A methionine lies exposed on a helix of the phosphocarrier protein HPr from Bacillales, with acidic side chains to one side and a pair of glutamines to the other. This surface, with a nearby strand, is the target of the nanobody examined here. All structures and binding outcomes come from computational prediction, and none has been measured.

Target sequence: MVEKIYTITSGSGLHTRPSTLLVNTITSFTSEVFIEYKNKQINLKSIIGVMSLGIPEGAKVKVTAEGYDSVQVIESIDMVMQQEGLGVW

Starting nanobody: QVQLQESGGGLVQAGGSLRLSCAASGSTDSITRNGWYRQAPGKEREFVAGILSNGATYYADSVKGRFTISRDNDTVYLQMNSLKPEDTAVYYCAAFVYDYSRPGKFSEYWGQGTQVTVSS

Modelled complex:
């Protein structure tokens, strides 16, 4: 199990486009991937689920990956966060 | 554990090219990700390019189509083409290692930086 906390810097928070970018980045990995905001945890492979959390700019979120490719999941998320300006850590 | 040394910086005219190199030594087999970052005077350090151990590459929008990150053994390169004055900065290479003794933690290793100056 690998986990990491990010601070969201995208001006729209994790609205439609940022959520789609994150989900697309990790959806093909075999690990189970979750995102947590304010003690609500949802499957990060669900765009609708992520948007339902209402994650705003400045929010702290915890991503958890469980599986054989969990390190690669977190590394891919780090890269999308940096490439797209979605978050920092 | 990992030491990084950048080279290849210098002065170049706008439209020109440079190739940066980042030589890694130490426990290099444990590196899971490499990256290039840059910092202009008075600004915060920003992401330029990244490469994962599986070969996937990522670029900041400001450099897409102009810069190419690559890795050959323990050396990471940044090919910079069509340089612009706004590319002027100190360029840092970075290496990242997953810390199995501390789940969820990555160790970051940084070079000392190499100056790139693009004159108009």
């Amino acid at each position: 199990m690998v986990e990491k906390i990010y601070t969201i810097t995208s001006g729209s928070g994790l609205h439609t486009r940022p959520s789609t970018l994150l989900v697309n980045t990790i959806t093909s990995f075999t690990s189970e991937v979750f995102i947590e905001y304010k003690n609500k945890q949802i499957n990060l492979k669900s765009i609708i689920g992520v948007m339902s959390l209402g994650i705003p700019e400045g929010a702290k979120v915890k991503v958890t990956a469980e599986g054989y490719d969990s390190v690669q999941v977190i590394e891919s998320i780090d890269m999308v966060m940096q490439q797209e300006g979605l978050g920092v850590w | 554990q990992v030491q990084l040394q950048e080279s290849g910086g210098g002065l170049v005219q706008a439209g020109g090219s440079l190739r940066l190199s980042c030589a890694a030594s130490g426990s290099t087999d444990s590196i899971t990700r490499n990256g290039w970052y840059r910092q202009a005077p008075g600004k915060e350090r920003e992401f330029v390019a990244g490469i994962l151990s599986n070969g996937a590459t990522y670029y900041a929008d400001s450099v897409k189509g102009r810069f190419t990150i690559s890795r050959d053994n323990d050396t990471v390169y940044l090919q910079m083409n069509s340089l612009k004055p706004e590319d002027t900065a100190v360029y840092y290479c970075a290496a990242f290692v997953y810390d199995y003794s501390r789940p969820g933690k990555f160790s970051e290793y940084w070079g000392q930086g190499t100056q790139v100056t693009v004159s108009s």

Residues are numbered sequentially along each chain, without an antibody numbering scheme. The methionine, Met79, initially meets binder residues Arg33, Phe47, Leu52 and Tyr58. Its acidic neighbours, Glu75 and Asp78, face the nanobody's CDR1 loop, while the glutamines, Gln82 and Gln83, face the framework and CDR2. CDR3 covers the target's Val2, Val71 and Ile74. Each variant is made from the best design so far, called the parent sequence.

## Variant 1: T32D and R33Y

Versus the parent sequence, the T32D/R33Y variant is predicted to be much the weaker binder. In the parent's CDR1, Thr32 hydrogen-bonds to target Glu75, and Arg33 forms salt bridges with target Glu75 and Asp78. The variant cannot be placed reliably on HPr. Adding a negative charge and removing a positive one probably suits this acidic patch poorly, though the two effects are not separated.

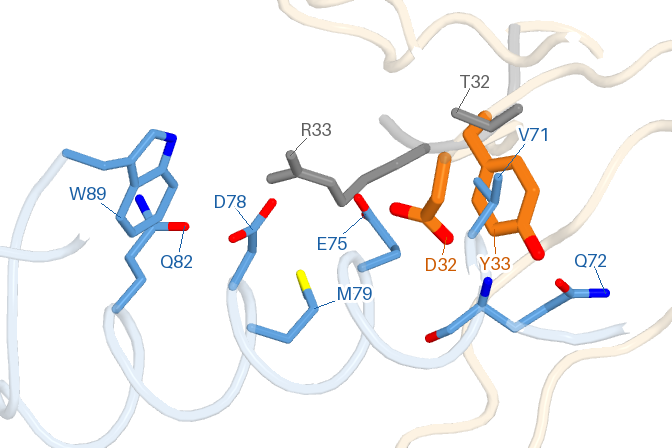
T32D and R33Y near target Glu75, Asp78 and Met79, with old side chains gray, new ones orange and target residues blue. In every panel, a dashed line is a polar contact in that particular model; a bond that most other predictions lack is treated as absent in the text.

## Variant 2: Y98K, G104K and F106D

For the Y98K/G104K/F106D variant, the computed result is a large loss of binding. In the parent's CDR3, Tyr98 rests against target Val2 and Val71, Phe106 covers target Val71, Ile74 and Glu75, and Gly104 grazes the target's first strand. With all three charged, no dependable complex emerges. Stripping two aromatic rings from a mostly hydrophobic patch is a plausible cause.

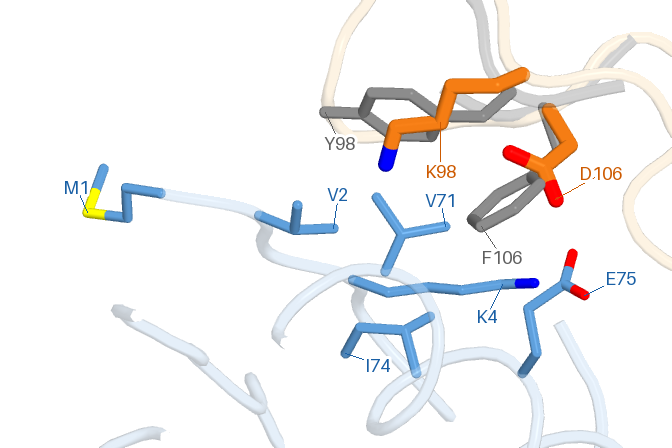
Y98K and F106D, overlaid on the parent's pose, near target Val2, Val71 and Ile74.

## Variant 3: G50W and Y58N

Introduced into CDR2, G50W and Y58N are a setback for predicted binding. Gly50 only brushes target Met79, whereas Trp50 presses against target Met79, Gln82 and Trp89. Binder Asn58 keeps the tyrosine's contacts with target Met79 and Gln83 and adds a hydrogen bond to Gln82. However, the nanobody shifts: its Tyr37 loses hold of target Gln82, and its Arg33 no longer nestles against target Asp78. The new contacts appear to cost more elsewhere than they return.

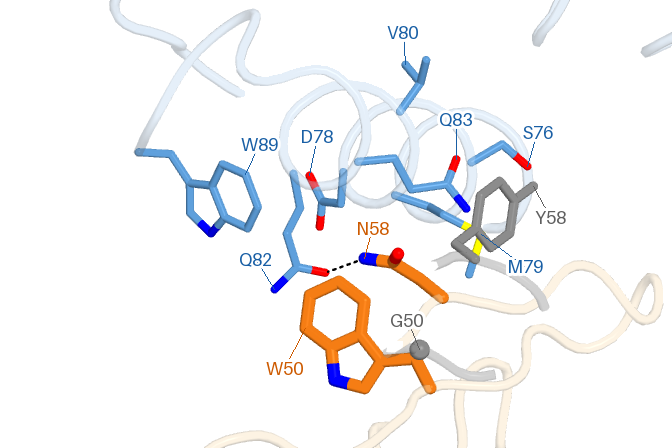
G50W and Y58N beside target Met79, Gln82, Gln83 and Trp89.

## Variant 4: R33L

Compared with the parent sequence, the R33L variant is expected to bind far more weakly. Leucine offers hydrocarbon surface for target Met79 but cannot replace the arginine's salt bridges to Glu75 and Asp78, and the binding mode becomes uncertain. This single mutation suggests that the polar end of the side chain matters.

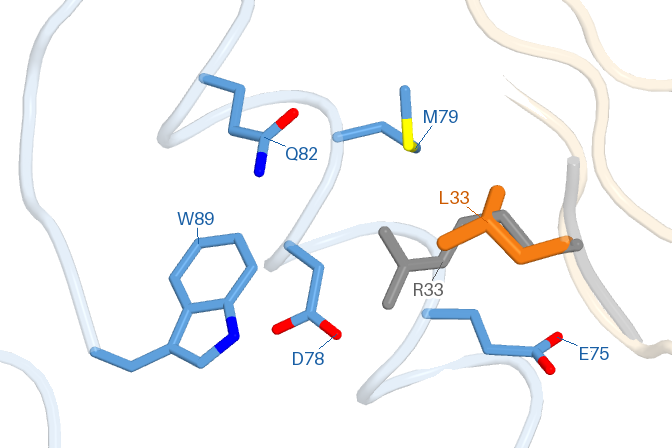
R33L facing target Glu75, Asp78 and Met79.

## Variant 5: R33G

When binding is modelled for R33G, the result is a heavy loss relative to the parent sequence. Glycine removes the whole side chain that reached target Glu75, Asp78 and Met79, and no convincing arrangement of the two proteins remains. A more flexible CDR1 may add to the penalty.

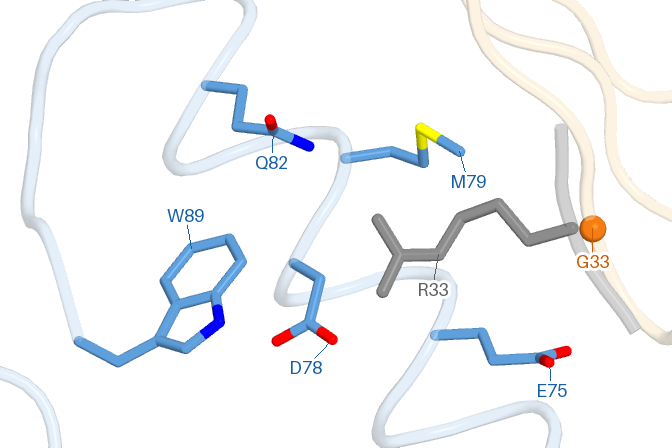
R33G opposite target Glu75, Asp78 and Met79.

## Variant 6: T32S, L52F and Y100N

Together, T32S, L52F and Y100N are a severe setback for predicted binding. The parent's Thr32 bonds to target Glu75, its Leu52 lies against target Glu75 and Met79, and its Tyr100 skims target Val71. The variant has no trustworthy placement, so its contacts cannot identify the cause. Crowding of the helix by the larger Phe52 in CDR2 is one possibility.

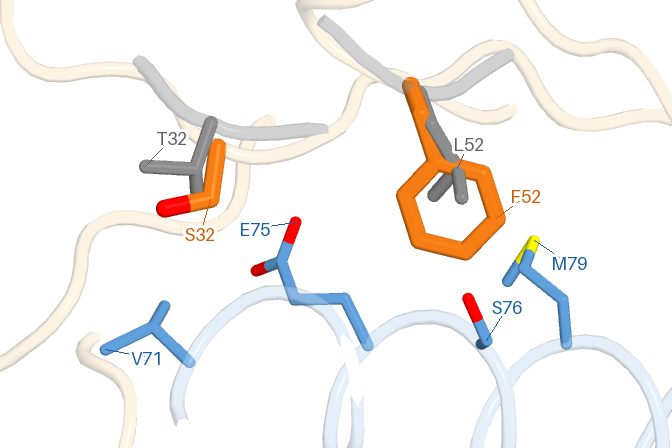
T32S and L52F, overlaid on the parent's pose, near target Glu75, Ser76 and Met79.

## Variant 7: F106D

Versus the parent sequence, the F106D variant is predicted to be the weaker binder. The CDR3 ring's contacts with target Val71, Ile74 and Glu75 disappear. Aspartate gains a salt bridge to target Lys4 but sits near the like charge of Asp78, and binder Lys64 parts from target Gln83. The ion pair seems a poor exchange for hydrophobic contact. The loss is milder than in variant 2, implying that Y98K, G104K or both contribute there.

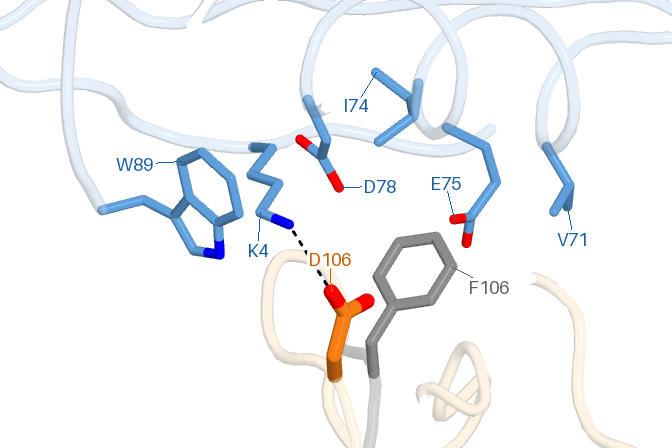
F106D among target Lys4, Val71, Ile74 and Asp78.

## Variant 8: R33L and L52V

For R33L with L52V, computed binding falls far below that of the parent sequence. Leucine again forfeits the salt bridges, valine shortens the CDR2 side chain that meets target Glu75 and Met79, and the complex is poorly defined. Since R33L alone already causes a large predicted loss, this shows only that L52V does not rescue it.

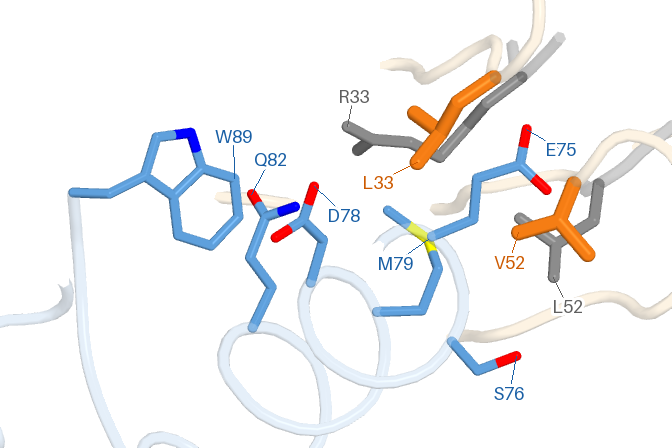
R33L and L52V near target Glu75, Asp78 and Met79.

## Variant 9: R33M

Introduced alone, R33M is a major setback for modelled binding. Methionine approaches arginine in length and flexibility but cannot donate a hydrogen bond to target Glu75 or Asp78. The nanobody again finds no reliable orientation, which suggests that reach alone is insufficient here.

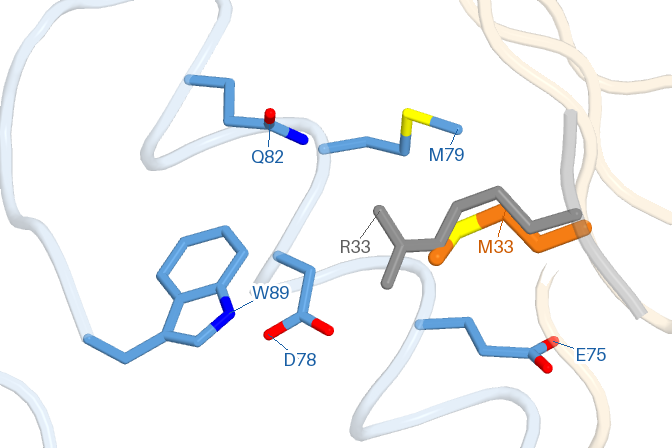
R33M alongside target Glu75, Asp78 and Met79.

## Variant 10: S30R

Against the parent sequence, the S30R variant is predicted to be about as good a binder. Neither serine nor arginine at this CDR1 position makes lasting contact with HPr. Extra positive charge apparently brings little without a partner, and the mutation is not kept.

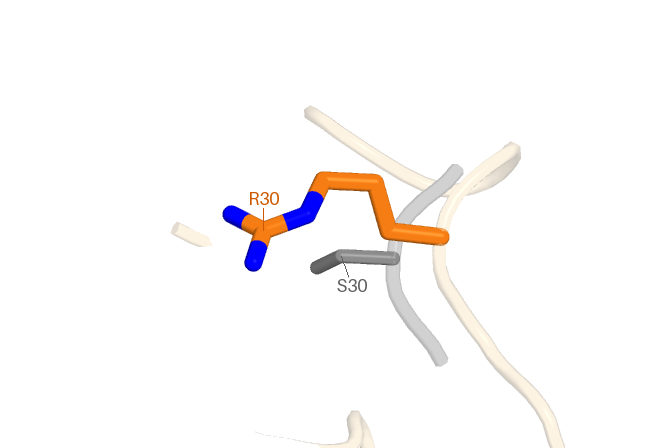
S30R, with no target residue near enough to be drawn.

## Variant 11: Y100Q

Binding computed for Y100Q is roughly level with that of the parent sequence. Tyr100 in CDR3 only just reaches target Val71, and glutamine makes no persistent contact. This peripheral ring seems dispensable, but the parent stays unchanged.

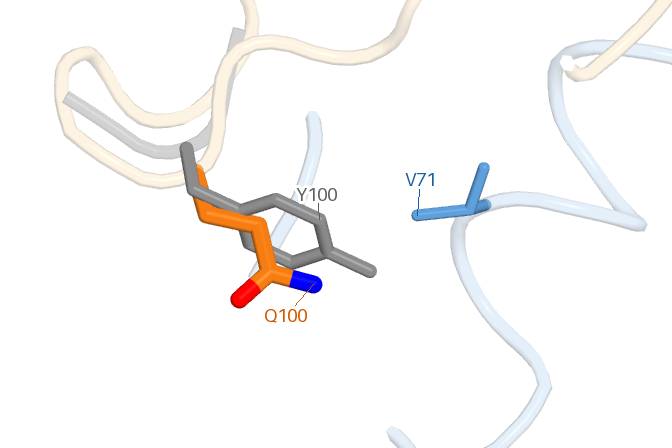
Y100Q near target Val71.

## Variant 12: Y58F and G104E

In combination, Y58F and G104E are an essentially neutral change for predicted binding. Binder Phe58 retains the contacts with target Met79 and Gln83, so the tyrosine hydroxyl appears unnecessary. In CDR3, Glu104 gives up the glycine's faint contact with target Val2 and Glu3, and Phe106 draws away from target Glu75. Neither mutation is adopted from this variant.

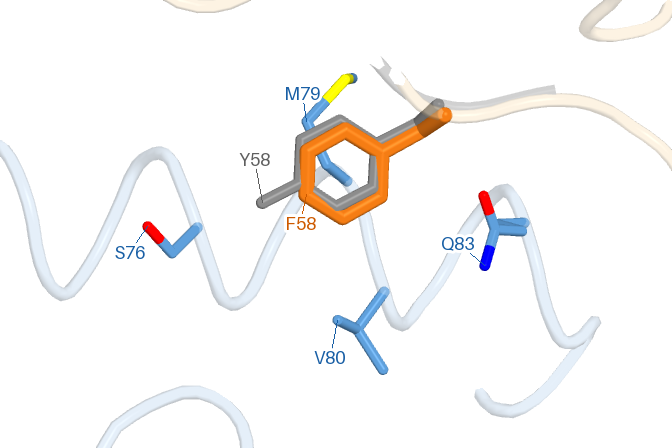
Y58F beside target Met79 and Gln83.

## Variant 13: T32R, G50Y and Y58F

Versus the parent sequence, the T32R/G50Y/Y58F variant is expected to be a far weaker binder. No credible binding geometry is found. Because Y58F is tolerated in variant 12, suspicion falls on the other mutations: arginine replaces the compact threonine bonded to target Glu75, and tyrosine puts a ring where glycine lies close to target Met79.

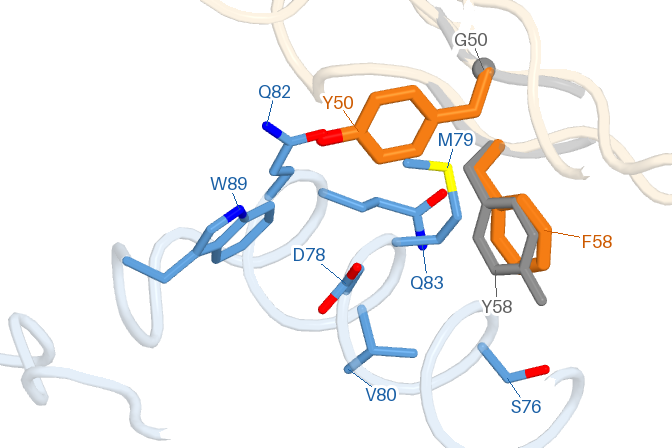
G50Y and Y58F, overlaid on the parent's pose, near target Met79, Gln82 and Gln83.

## Variant 14: G104S and E108D

For G104S with E108D, the computed result is a gain in binding over the parent sequence. Where glycine scarcely met the target strand, binder Ser104 lies against target Glu3 and hydrogen-bonds to its backbone. Also in CDR3, Asp108 loses the glutamate's marginal contact with target Trp89, and Phe106 trades target Glu75 for Val2. The serine's bond is a plausible source of the gain, although neither mutation is tested alone. Both enter the parent sequence.

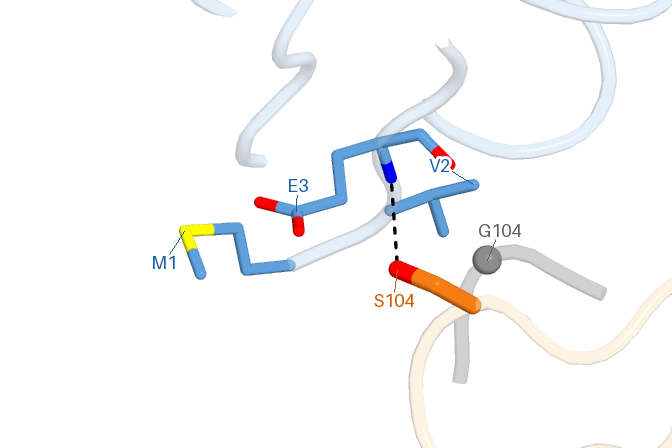
G104S next to target Met1, Val2 and Glu3.

## Variant 15: G50D

Introduced into the new parent, G50D is a large setback for predicted binding. A carboxylate replaces the CDR2 glycine adjoining target Met79, and the nanobody's position becomes uncertain. Tryptophan, tyrosine and aspartate here all accompany losses, suggesting limited room, though only aspartate is tested alone.

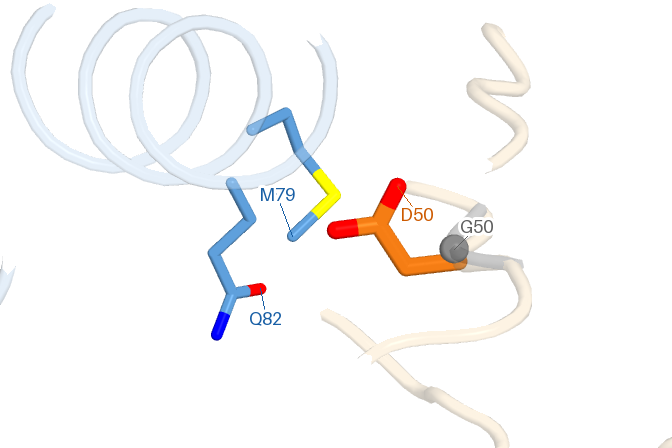
G50D, overlaid on the parent's pose, near target Met79 and Gln82.

## Variant 16: R33H

Versus the parent sequence, the R33H variant is predicted to be much the stronger binder. Histidine gives up the salt bridges and the contact with target Met79, but stays against Glu75 and Asp78 and hydrogen-bonds to the latter. The arginine's positive charge near target Lys4 is also gone. Binder Ser53 now bonds to target Glu75 through both backbone and side chain, replacing the bond from binder Thr32, and binder Phe96 reaches target Trp89.

Arginine and histidine can both donate hydrogen bonds to Asp78, unlike the leucine, glycine and methionine replacements. That ability may be the real requirement, with the shorter histidine allowing a closer fit. R33H is carried forward.

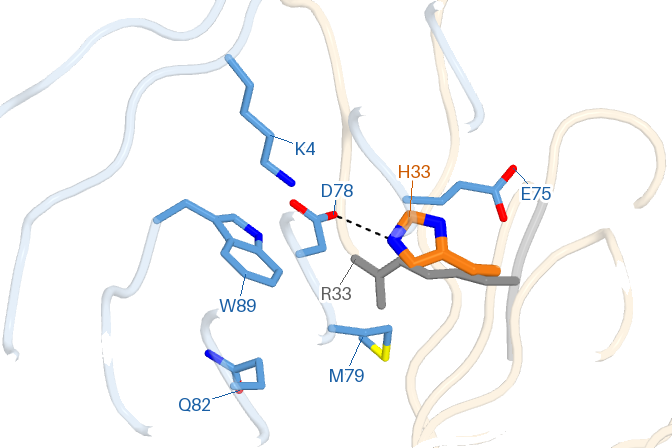
R33H among target Lys4, Glu75, Asp78 and Met79.

## Variant 17: L52M, Y58F and R102S

Modelled binding of the L52M/Y58F/R102S variant shows a gain over the parent sequence. Binder Met52 keeps the leucine's contacts with target Glu75 and Ser76 but leaves Met79, while binder Phe58 still meets target Met79 and Gln83. CDR3 position 102 has no stable contact before or after. Binder Phe47 also leaves target Met79, and binder Ser104 lies less closely against target Glu3. These contacts do not explain the gain, and no single mutation can be credited. All three are kept.

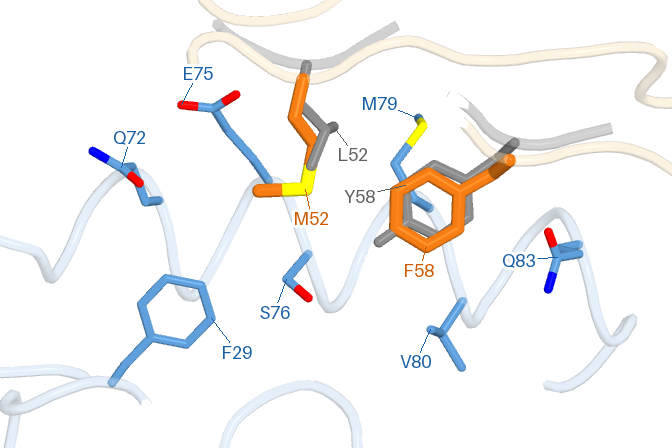
L52M and Y58F along target Glu75, Ser76, Met79 and Gln83.

## The resulting design

Variant 17 is the best design overall and is predicted to bind far better than the starting nanobody. It carries R33H, L52M, Y58F, R102S, G104S and E108D. Its interface is modelled with confidence and includes a hydrogen bond from binder Asp108 to target Trp89.

Final sequence: QVQLQESGGGLVQAGGSLRLSCAASGSTDSITHNGWYRQAPGKEREFVAGIMSNGATFYADSVKGRFTISRDNDTVYLQMNSLKPEDTAVYYCAAFVYDYSSPSKFSDYWGQGTQVTVSS

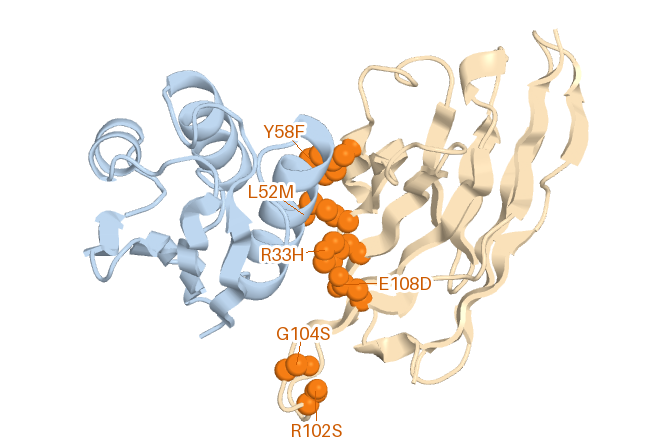
The final complex, with HPr pale blue, the nanobody pale orange and the side chains that differ from the start as orange spheres.

## What HPr asks of a binder

At the acidic part of the target helix, the predictions favor a hydrogen-bond donor at binder position 33, with histidine well ahead of arginine opposite target Asp78. The binder's small Thr32 and Ser53 attend to target Glu75. Farther along, binder position 58 accepts tyrosine or phenylalanine against target Met79 and Gln83, while binder Tyr37, Phe47 and the backbone of Tyr59 hold the glutamine pair. Leucine or methionine serves at position 52.

In CDR3, the favored designs keep aromatic rings at 98 and 106 over the target's Val2, Val71 and Ile74, along with the jointly introduced Ser104 and Asp108. Peripheral binder positions 30 and 100 seem to matter little.

The predictions argue against glycine or a nonpolar side chain at binder position 33, bulk or negative charge in place of Gly50, and charged replacements for the CDR3 rings that cover the hydrophobic patch.